# Reshaping an antibody Fv against an Acetobacter RNase A-like protein

Our target is an RNase A-like domain-containing protein from Acetobacter, possibly just one domain of it. The site spans strands and neighbouring loops, and is rich in arginine and lysine.

Target sequence: MEAGKEIDLEPLNHLGAGGYVLSNHVALTDERIAYRFTVEKRPAVSCFASAKEAEDVIGRVLHENGHKIDHWLKTARKGAKLEVEGRVSEEGAFIVRATDRERRRARSIQIVIVNEVLNGLVYYIHTFRLY

Starting antibody: VH: EVQLVQSGAEVKKPGESLKISCKGSGYTFTDHLIGWVRQMPGKGLEWMGFIYPKNSNTNYAPSFQGQVTISADKSISTAYLQWSSLKASDTAMYYCARGGDGGYEGSYGSWGQGTLVTVSS VL: DIQMTQSPSSLSASVGDRVTITCRASQSVELELAWYQQKPGKAPKLLIYAFSTLQSGVPSRFSGSGSGTDFTLTISSLQPEDFATYYCQQNNYFPLTFGQGTKVEIK

Modelled complex:
């Protein structure tokens, strides 16, 4: 699959390869967010309001980095990681802090991808962070 | 320019109280966490806790909970670290630091110059 | 609490050498890792946050990599001013925790 095309996050949520992207970061209920603060003791949580918005943002950022990713796919070993960055302006991409539980608009995203075939993709999304 | 200016060095005896300060300038003081970090002589860095000045919310590392008080006075852009009864083992350098550089709460991009606290009988 | 273990505890290197410092977390901290430089008598200085993002004003010879439990700080060509102690710090879980430090000495 080419970088920057539509991204489907659902296959990654229940696989060990990229962690629990949807259950940890996407469309979280208030109760889930509270659990992440009180039980997991997180200082902050990166959030997308919906899976569609996460897929749109991630897909756009991967597309913007397409030349970097294409070069990396040709030269990197299997299992190698690449980080890419992009700007974020979408309201549905936000950070919640433990200190006040208020949404703060994200300005940037960092995405880590892995050079390994997963679910028919030539690379997969390992994780991301909003900031 | 973001600056954190700490109060001067202190020489104290066990059992005495102490309140040291960290004054922030060059940014909106209430928008950022202020963390406190201890460094005992010849040792590494230890996170003590932080305050969010906007709402005075604090978080303490377990080993410092009940041992110190972190507070702030937002009218003068100042955070404080306070002991009610110092011990010799409190001898250390104490740094304040501002979180939120690069949009990140737990990374400290601006640091005060440090306050050396010496507690000896 | 997340224990951060740095390796090596100290090293000596020559100007121009490539220096690598590792940091291992006792459980995954995802991408939430920072690196600091501290020179004797000075406050720590943030070099890298979010495991690989270079802080403004930090020379490009510094880089960070890794994720999860294993992270690396690399100095591609060591300079005389890089004599310092380096600390990693995780911020994925309270309490925030530092590694024990790595002292870099210039031969």
């Amino acid at each position: 699959m080419e970088a920057g095309k539509e991204i489907d996050l659902e296959p990654l949520n229940h696989l060990g390869a990229g962690g629990y992207v949807l259950s940890n970061h996407v469309a979280l209920t208030d109760e889930r967010i509270a659990y992440r603060f009180t039980v997991e003791k997180r200082p902050a949580v990166s959030c997308f309001a919906s899976a569609k918005e996460a897929e749109d943002v991630i897909g756009r950022v991967l597309h913007e980095n397409g030349h970097k990713i294409d070069h990396w796919l040709k030269t990197a070993r299997k299992g190698a990681k690449l980080e890419v960055e992009g700007r974020v302006s979408e309201e549905g991409a936000f950070i919640v802090r433990a200190t006040d539980r208020e949404r703060r608009r994200a300005r940037s995203i960092q995405i880590v991808i892995v050079n390994e075939v997963l679910n028919g993709l030539v690379y997969y999304i390992h994780t991301f962070r909003l900031y | 320019e973001v600056q954190l200016v700490q109060s001067g060095a202190e020489v104290k005896k066990p059992g005495e109280s102490l309140k040291i300060s960290c004054k922030g300038s060059g940014y909106t003081f209430t928008d950022h966490l202020i963390g406190w970090v201890r460094q005992m002589p010849g040792k590494g860095l230890e996170w003590m806790g932080f305050i969010y000045p906007k709402n005075s919310n604090t978080n303490y590392a377990p080993s410092f909970q009940g041992q110190v008080t972190i507070s702030a006075d937002k009218s003068i852009s100042t955070a404080y670290l306070q002991w009610s009864s110092l011990k010799a083992s409190d001898t250390a350098m104490y740094y304040c630091a501002r979180g939120g550089d690069g949009g990140y709460e737990g990374s400290y991009g601006s640091w005060g110059q440090g306050t050396l606290v010496t507690v000896s009988s | 609490d997340i224990q951060m273990t740095q390796s090596p505890s100290s090293l000596s290197a020559s100007v121009g050498d490539r220096v690598t410092i590792t940091c291992r977390a006792s459980q995954s901290v995802e991408l939430e890792l920072a690196w600091y430089q501290q020179k004797p008598g000075k406050a720590p200085k943030l070099l890298i946050y979010a495991f690989s993002t270079l802080q403004s004003g930090v020379p490009s010879r510094f880089s960070g990599s890794g994720s999860g439990t294993d992270f690396t700080l690399t100095i591609s060509s060591l300079q005389p001013e890089d004599f310092a102690t380096y600390y990693c710090q995780q911020n994925n879980y309270f309490p925030l925790t530092f590694g024990q430090g790595t002292k870099v000495e210039i031969k």

Every structure and effect here comes from computed models and comparisons between them, not from measurement. Antibody residues are marked VH or VL, unmarked residues are the target's, and numbering is sequential along each chain. We compare each mutant with the parent, the best design so far.

1. We begin with VH F50M, in CDR-H2, where the phenylalanine rests against T99. The replacement is predicted to leave binding about the same, so the parent stays. Methionine only grazes T99, which suggests that this contact contributes little.

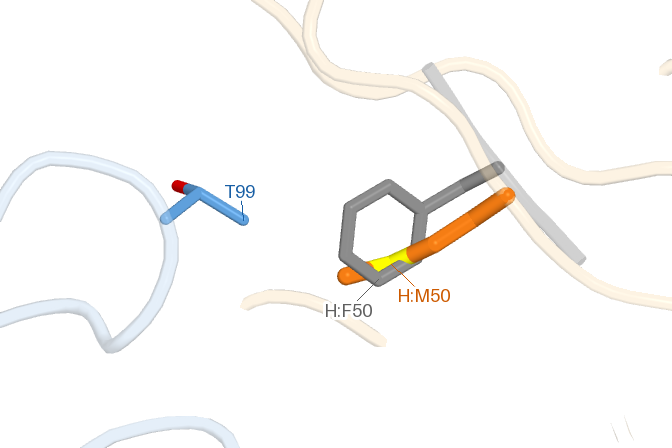
VH F50M beside T99, with the old side chain gray, the new one orange and target residues blue. Only one of the repeated predictions is pictured each time, with dashes for its possible hydrogen bonds; the discussion ignores those that don't recur across predictions.

2. Next come VH G102D and VH E105P, in CDR-H3. The glycine brushes Y131, and the glutamate forms a salt bridge with R97. All told, this mutant is predicted to bind more strongly, and it becomes the parent. The aspartate lies against R104 and hydrogen-bonds through its backbone to R97 and R104, while the proline meets P43. Together these apparently outweigh losing the salt bridge and the hydrogen bonds from VH Y52 to R97 and D100.

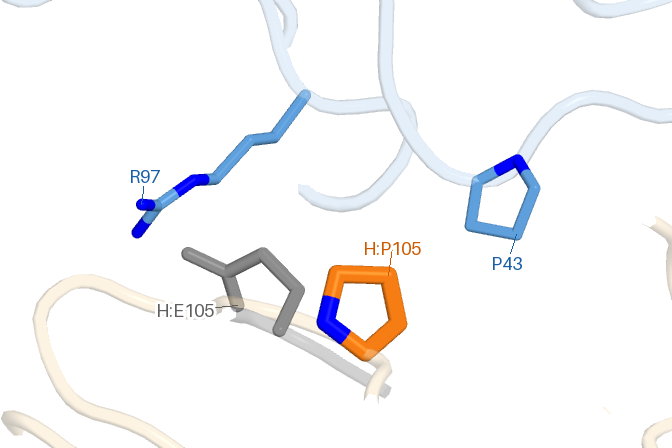
VH E105P with P43 and R97.

3. In the same loop, we have VH Y104N with VH G106W. The tyrosine touches R97 and R129, hydrogen-bonding to the latter; the glycine has no steady partner. Predicted binding moves upward, and both replacements carry forward. Asparagine hardly reaches R129, but tryptophan covers P43 and R97, and the VH G103 backbone now bonds to R129. The added aromatic surface may explain the gain, though we cannot separate the replacements.

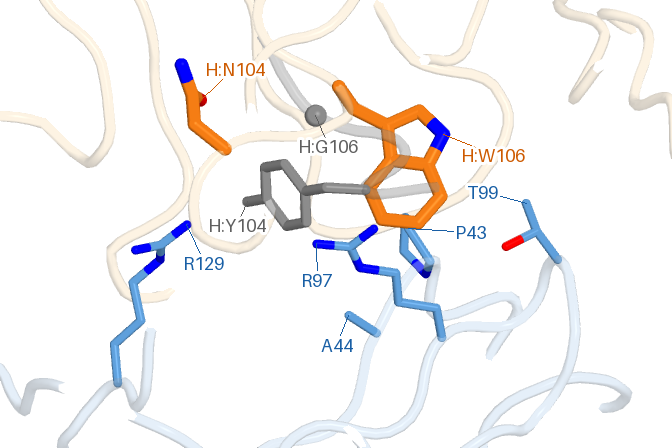
VH Y104N and VH G106W with P43, A44, R97, T99 and R129, the old binder overlaid on the new pose.

4. Now consider VL F94L, in CDR-L3. The phenylalanine lies across K41, R42 and P43, and its backbone hydrogen-bonds to that of K41. With leucine, the interface is expected to become far weaker, and we keep the parent. The mutant has no reliably modelled pose, so contacts cannot tell us why.

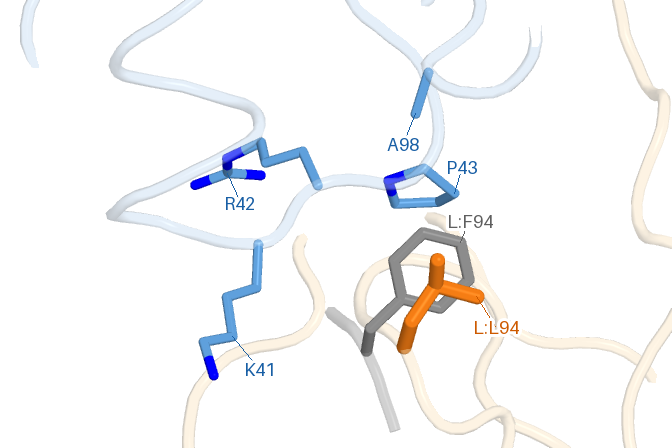
VL F94L with K41, R42, P43 and A98.

5. Back in CDR-H3, VH D102G accompanies VH N104H. In the parent, the aspartate forms salt bridges with R97 and R104, and the asparagine skims R129. With this pair, the binder is predicted to fall far short of the parent, which stays. Histidine bonds to R129 and touches Y131, while glycine retains only the backbone bond to R97. Losing a negative charge beside the arginines is a plausible cause, although histidine may share the blame.

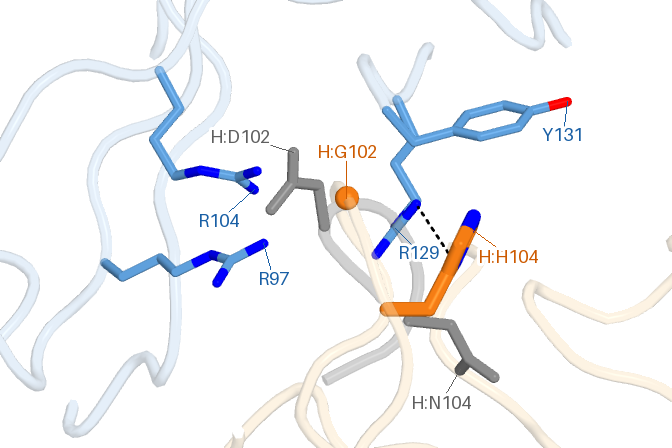
VH D102G and VH N104H with R97, R104, R129 and Y131.

6. This mutant joins VL A50Q, in CDR-L2, to VL F94M. The alanine touches R129, and the phenylalanine covers K41 through P43. The mutant loses much of its predicted affinity and is set aside. Its pose is uncertain, so we can only suspect the missing ring, the larger glutamine or both.

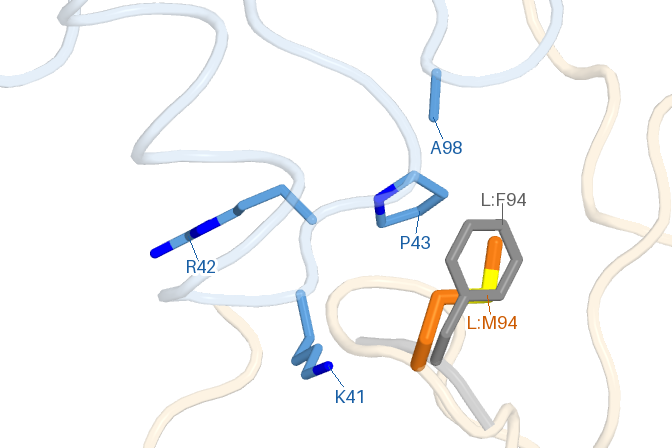
VL F94M with K41, R42, P43 and A98.

7. VH G103R replaces a CDR-H3 glycine whose backbone bonds to R129. The calculation predicts stronger binding, giving us a new parent. Arginine keeps that bond, and also lies against Y131 and hydrogen-bonds to it, while VH W106 gains contact with T99. The long side chain probably helps by reaching surface that glycine leaves unused.

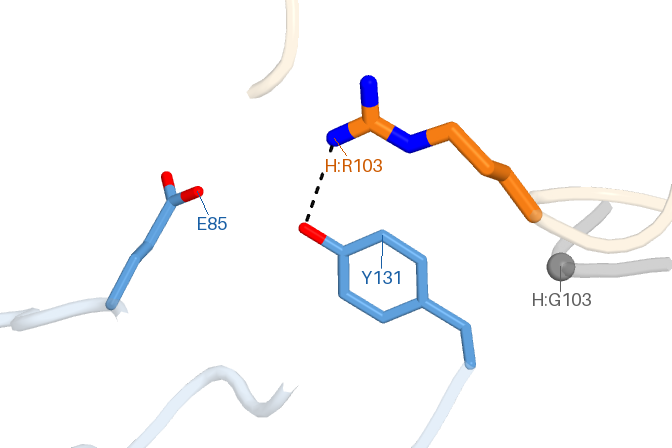
VH G103R with E85 and Y131.

8. VL F94Q puts a polar amide in place of the ring over K41, R42 and P43. Overall, the modelled binding is far weaker, and the parent stands. Glutamine preserves the backbone bond to K41 but loses the packing. That bond alone seems insufficient without a ring against the proline and the hydrocarbon stems of its neighbours.

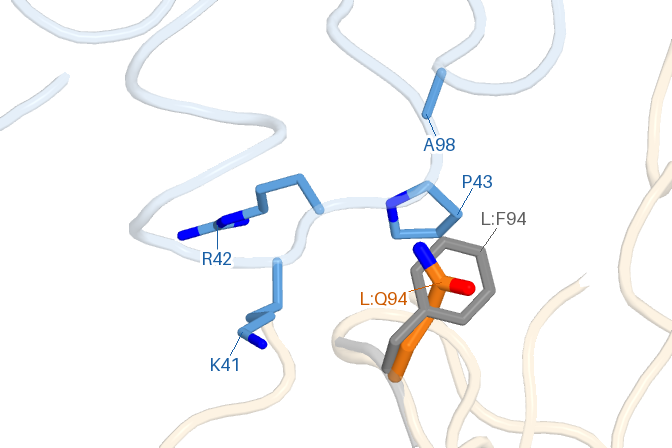
VL F94Q with K41, R42, P43 and A98.

9. Here VL N92E comes with VL F94L, both in CDR-L3. The asparagine hydrogen-bonds to R42, in the stretch that the phenylalanine covers. The predicted direction for binding is sharply downward, so the pair is dropped. Glutamate makes a salt bridge with R42, while leucine keeps the backbone bond but packs only against P43. The new charge pair apparently cannot repay the lost coverage.

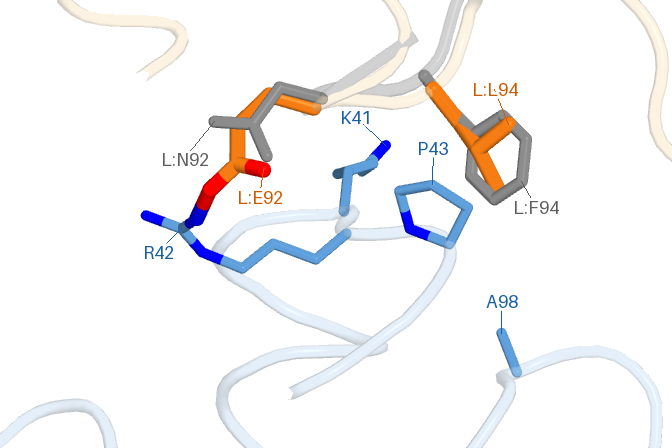
VL F94L and VL N92E with K41, R42, P43 and A98.

10. Now VL N92E is paired with VL L96F, in the same loop. The asparagine bonds to R42, and the leucine scarcely reaches P43. Under these replacements, the interface is expected to become stronger, and both enter the parent. Glutamate forms its salt bridge with R42, and the new ring settles against P43, although VH D102 and VH R103 give up hydrogen bonds to R97 and Y131, respectively. A closer grip on this target loop is the likely reason, with neither replacement tested alone.

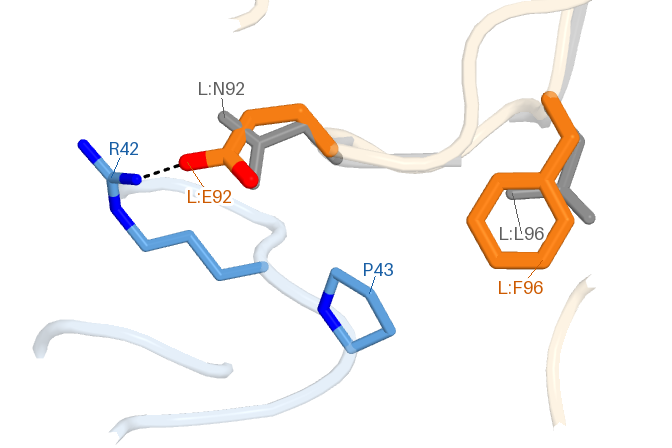
VL N92E and VL L96F with R42 and P43.

11. Take VH N55K, in CDR-H2, together with VL F94L. The asparagine bonds to the T99 backbone, and the phenylalanine still spans K41 through P43. Carrying both, the binder is predicted to underperform the parent, so neither is kept. Lysine trades the hydrogen bond for contact with D100, and leucine meets K41 and P43 but misses R42. Either loss could contribute.

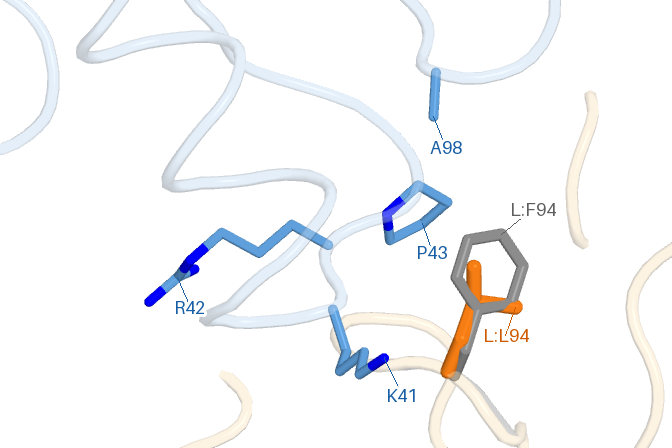
VL F94L with K41, R42, P43 and A98.

12. VL Y93W enlarges a CDR-L3 tyrosine that leans on R42 and hydrogen-bonds to it. The mutant loses computed affinity, and the parent remains. Tryptophan touches E40 and R42 but lacks the hydrogen bond, suggesting that the hydroxyl is worth more here than extra ring surface.

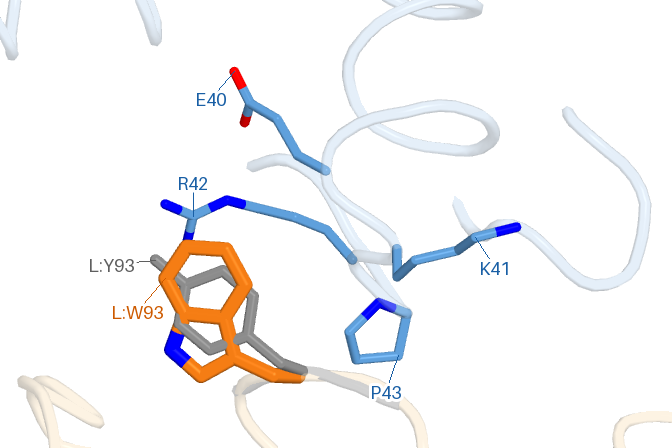
VL Y93W with E40, K41, R42 and P43.

13. In CDR-L1, VL L31A shortens a leucine that contacts Q110, T127 and R129. This is predicted to strengthen binding, and the mutant becomes the parent. Alanine merely brushes V112 and T127, so its own contacts do not explain the gain. Perhaps less bulk lets the antibody settle differently: VL E30 now touches H126, VH N57 bonds to the T99 backbone, and VH D102 regains its backbone bond to R97.

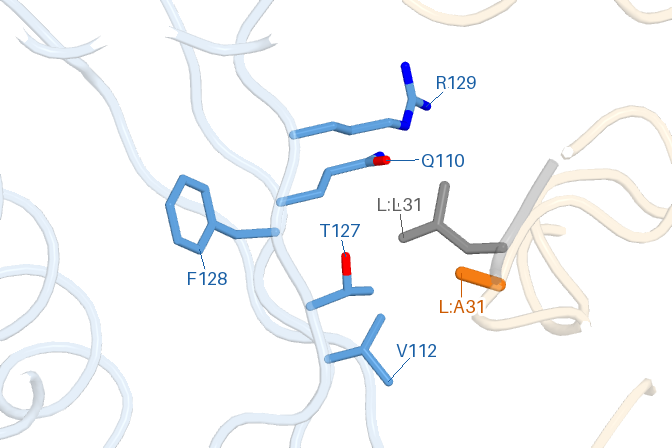
VL L31A with Q110, V112, T127, F128 and R129.

14. VL F51W, in CDR-L2, replaces a ring seated against K81, E83 and V112. On balance, this mutant is predicted to bind more weakly, and we keep the parent. Tryptophan holds K81 and V112 but loses E83, and the VL V29 backbone no longer bonds to K81. The larger ring probably fits this surface less well.

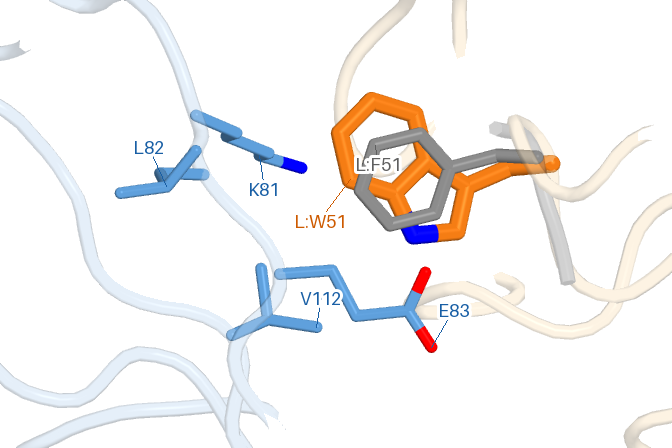
VL F51W with K81, L82, E83 and V112.

The best design is therefore mutant 13, predicted to bind far better than the start, with a confidently modelled interface. Its VH carries G102D, G103R, Y104N, E105P and G106W, and its VL carries L31A, N92E and L96F.

Final antibody: VH: EVQLVQSGAEVKKPGESLKISCKGSGYTFTDHLIGWVRQMPGKGLEWMGFIYPKNSNTNYAPSFQGQVTISADKSISTAYLQWSSLKASDTAMYYCARGGDDRNPWSYGSWGQGTLVTVSS VL: DIQMTQSPSSLSASVGDRVTITCRASQSVEAELAWYQQKPGKAPKLLIYAFSTLQSGVPSRFSGSGSGTDFTLTISSLQPEDFATYYCQQNEYFPFTFGQGTKVEIK

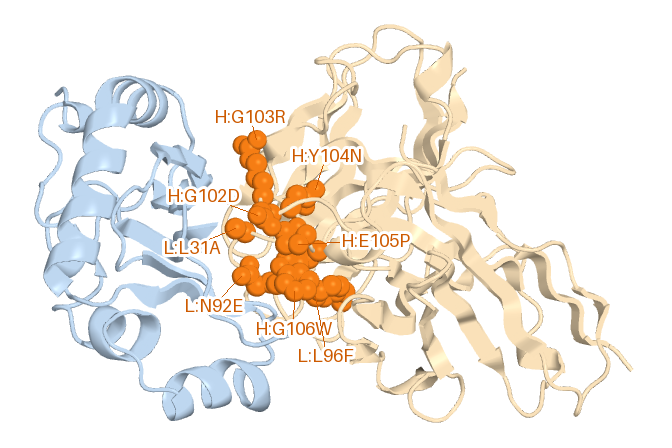
The whole final complex, with the target pale blue, the binder pale orange and side chains that differ from the start as orange spheres.

So what does this target want? Around K41, R42 and P43, the predictions favor aromatic coverage with polar partners for the arginine. The clearest case is phenylalanine at VL 94, supported by tyrosine at VL 93 and the pairing of VL E92 with VL F96.

In CDR-H3, they favor arginine at VH 103, which in the final model lies against Y131 and forms a salt bridge with E85. They also favor aspartate at VH 102 facing R97, and tryptophan at VH 106 across P43, R97 and T99, though that evidence comes from paired replacements. Against the strands, they prefer a small side chain at VL 31 and phenylalanine at VL 51.

The changes to avoid, by these predictions, are removing the ring at VL 94, enlarging VL 51 or VL 93 to tryptophan, and probably giving up the negative charge at VH 102.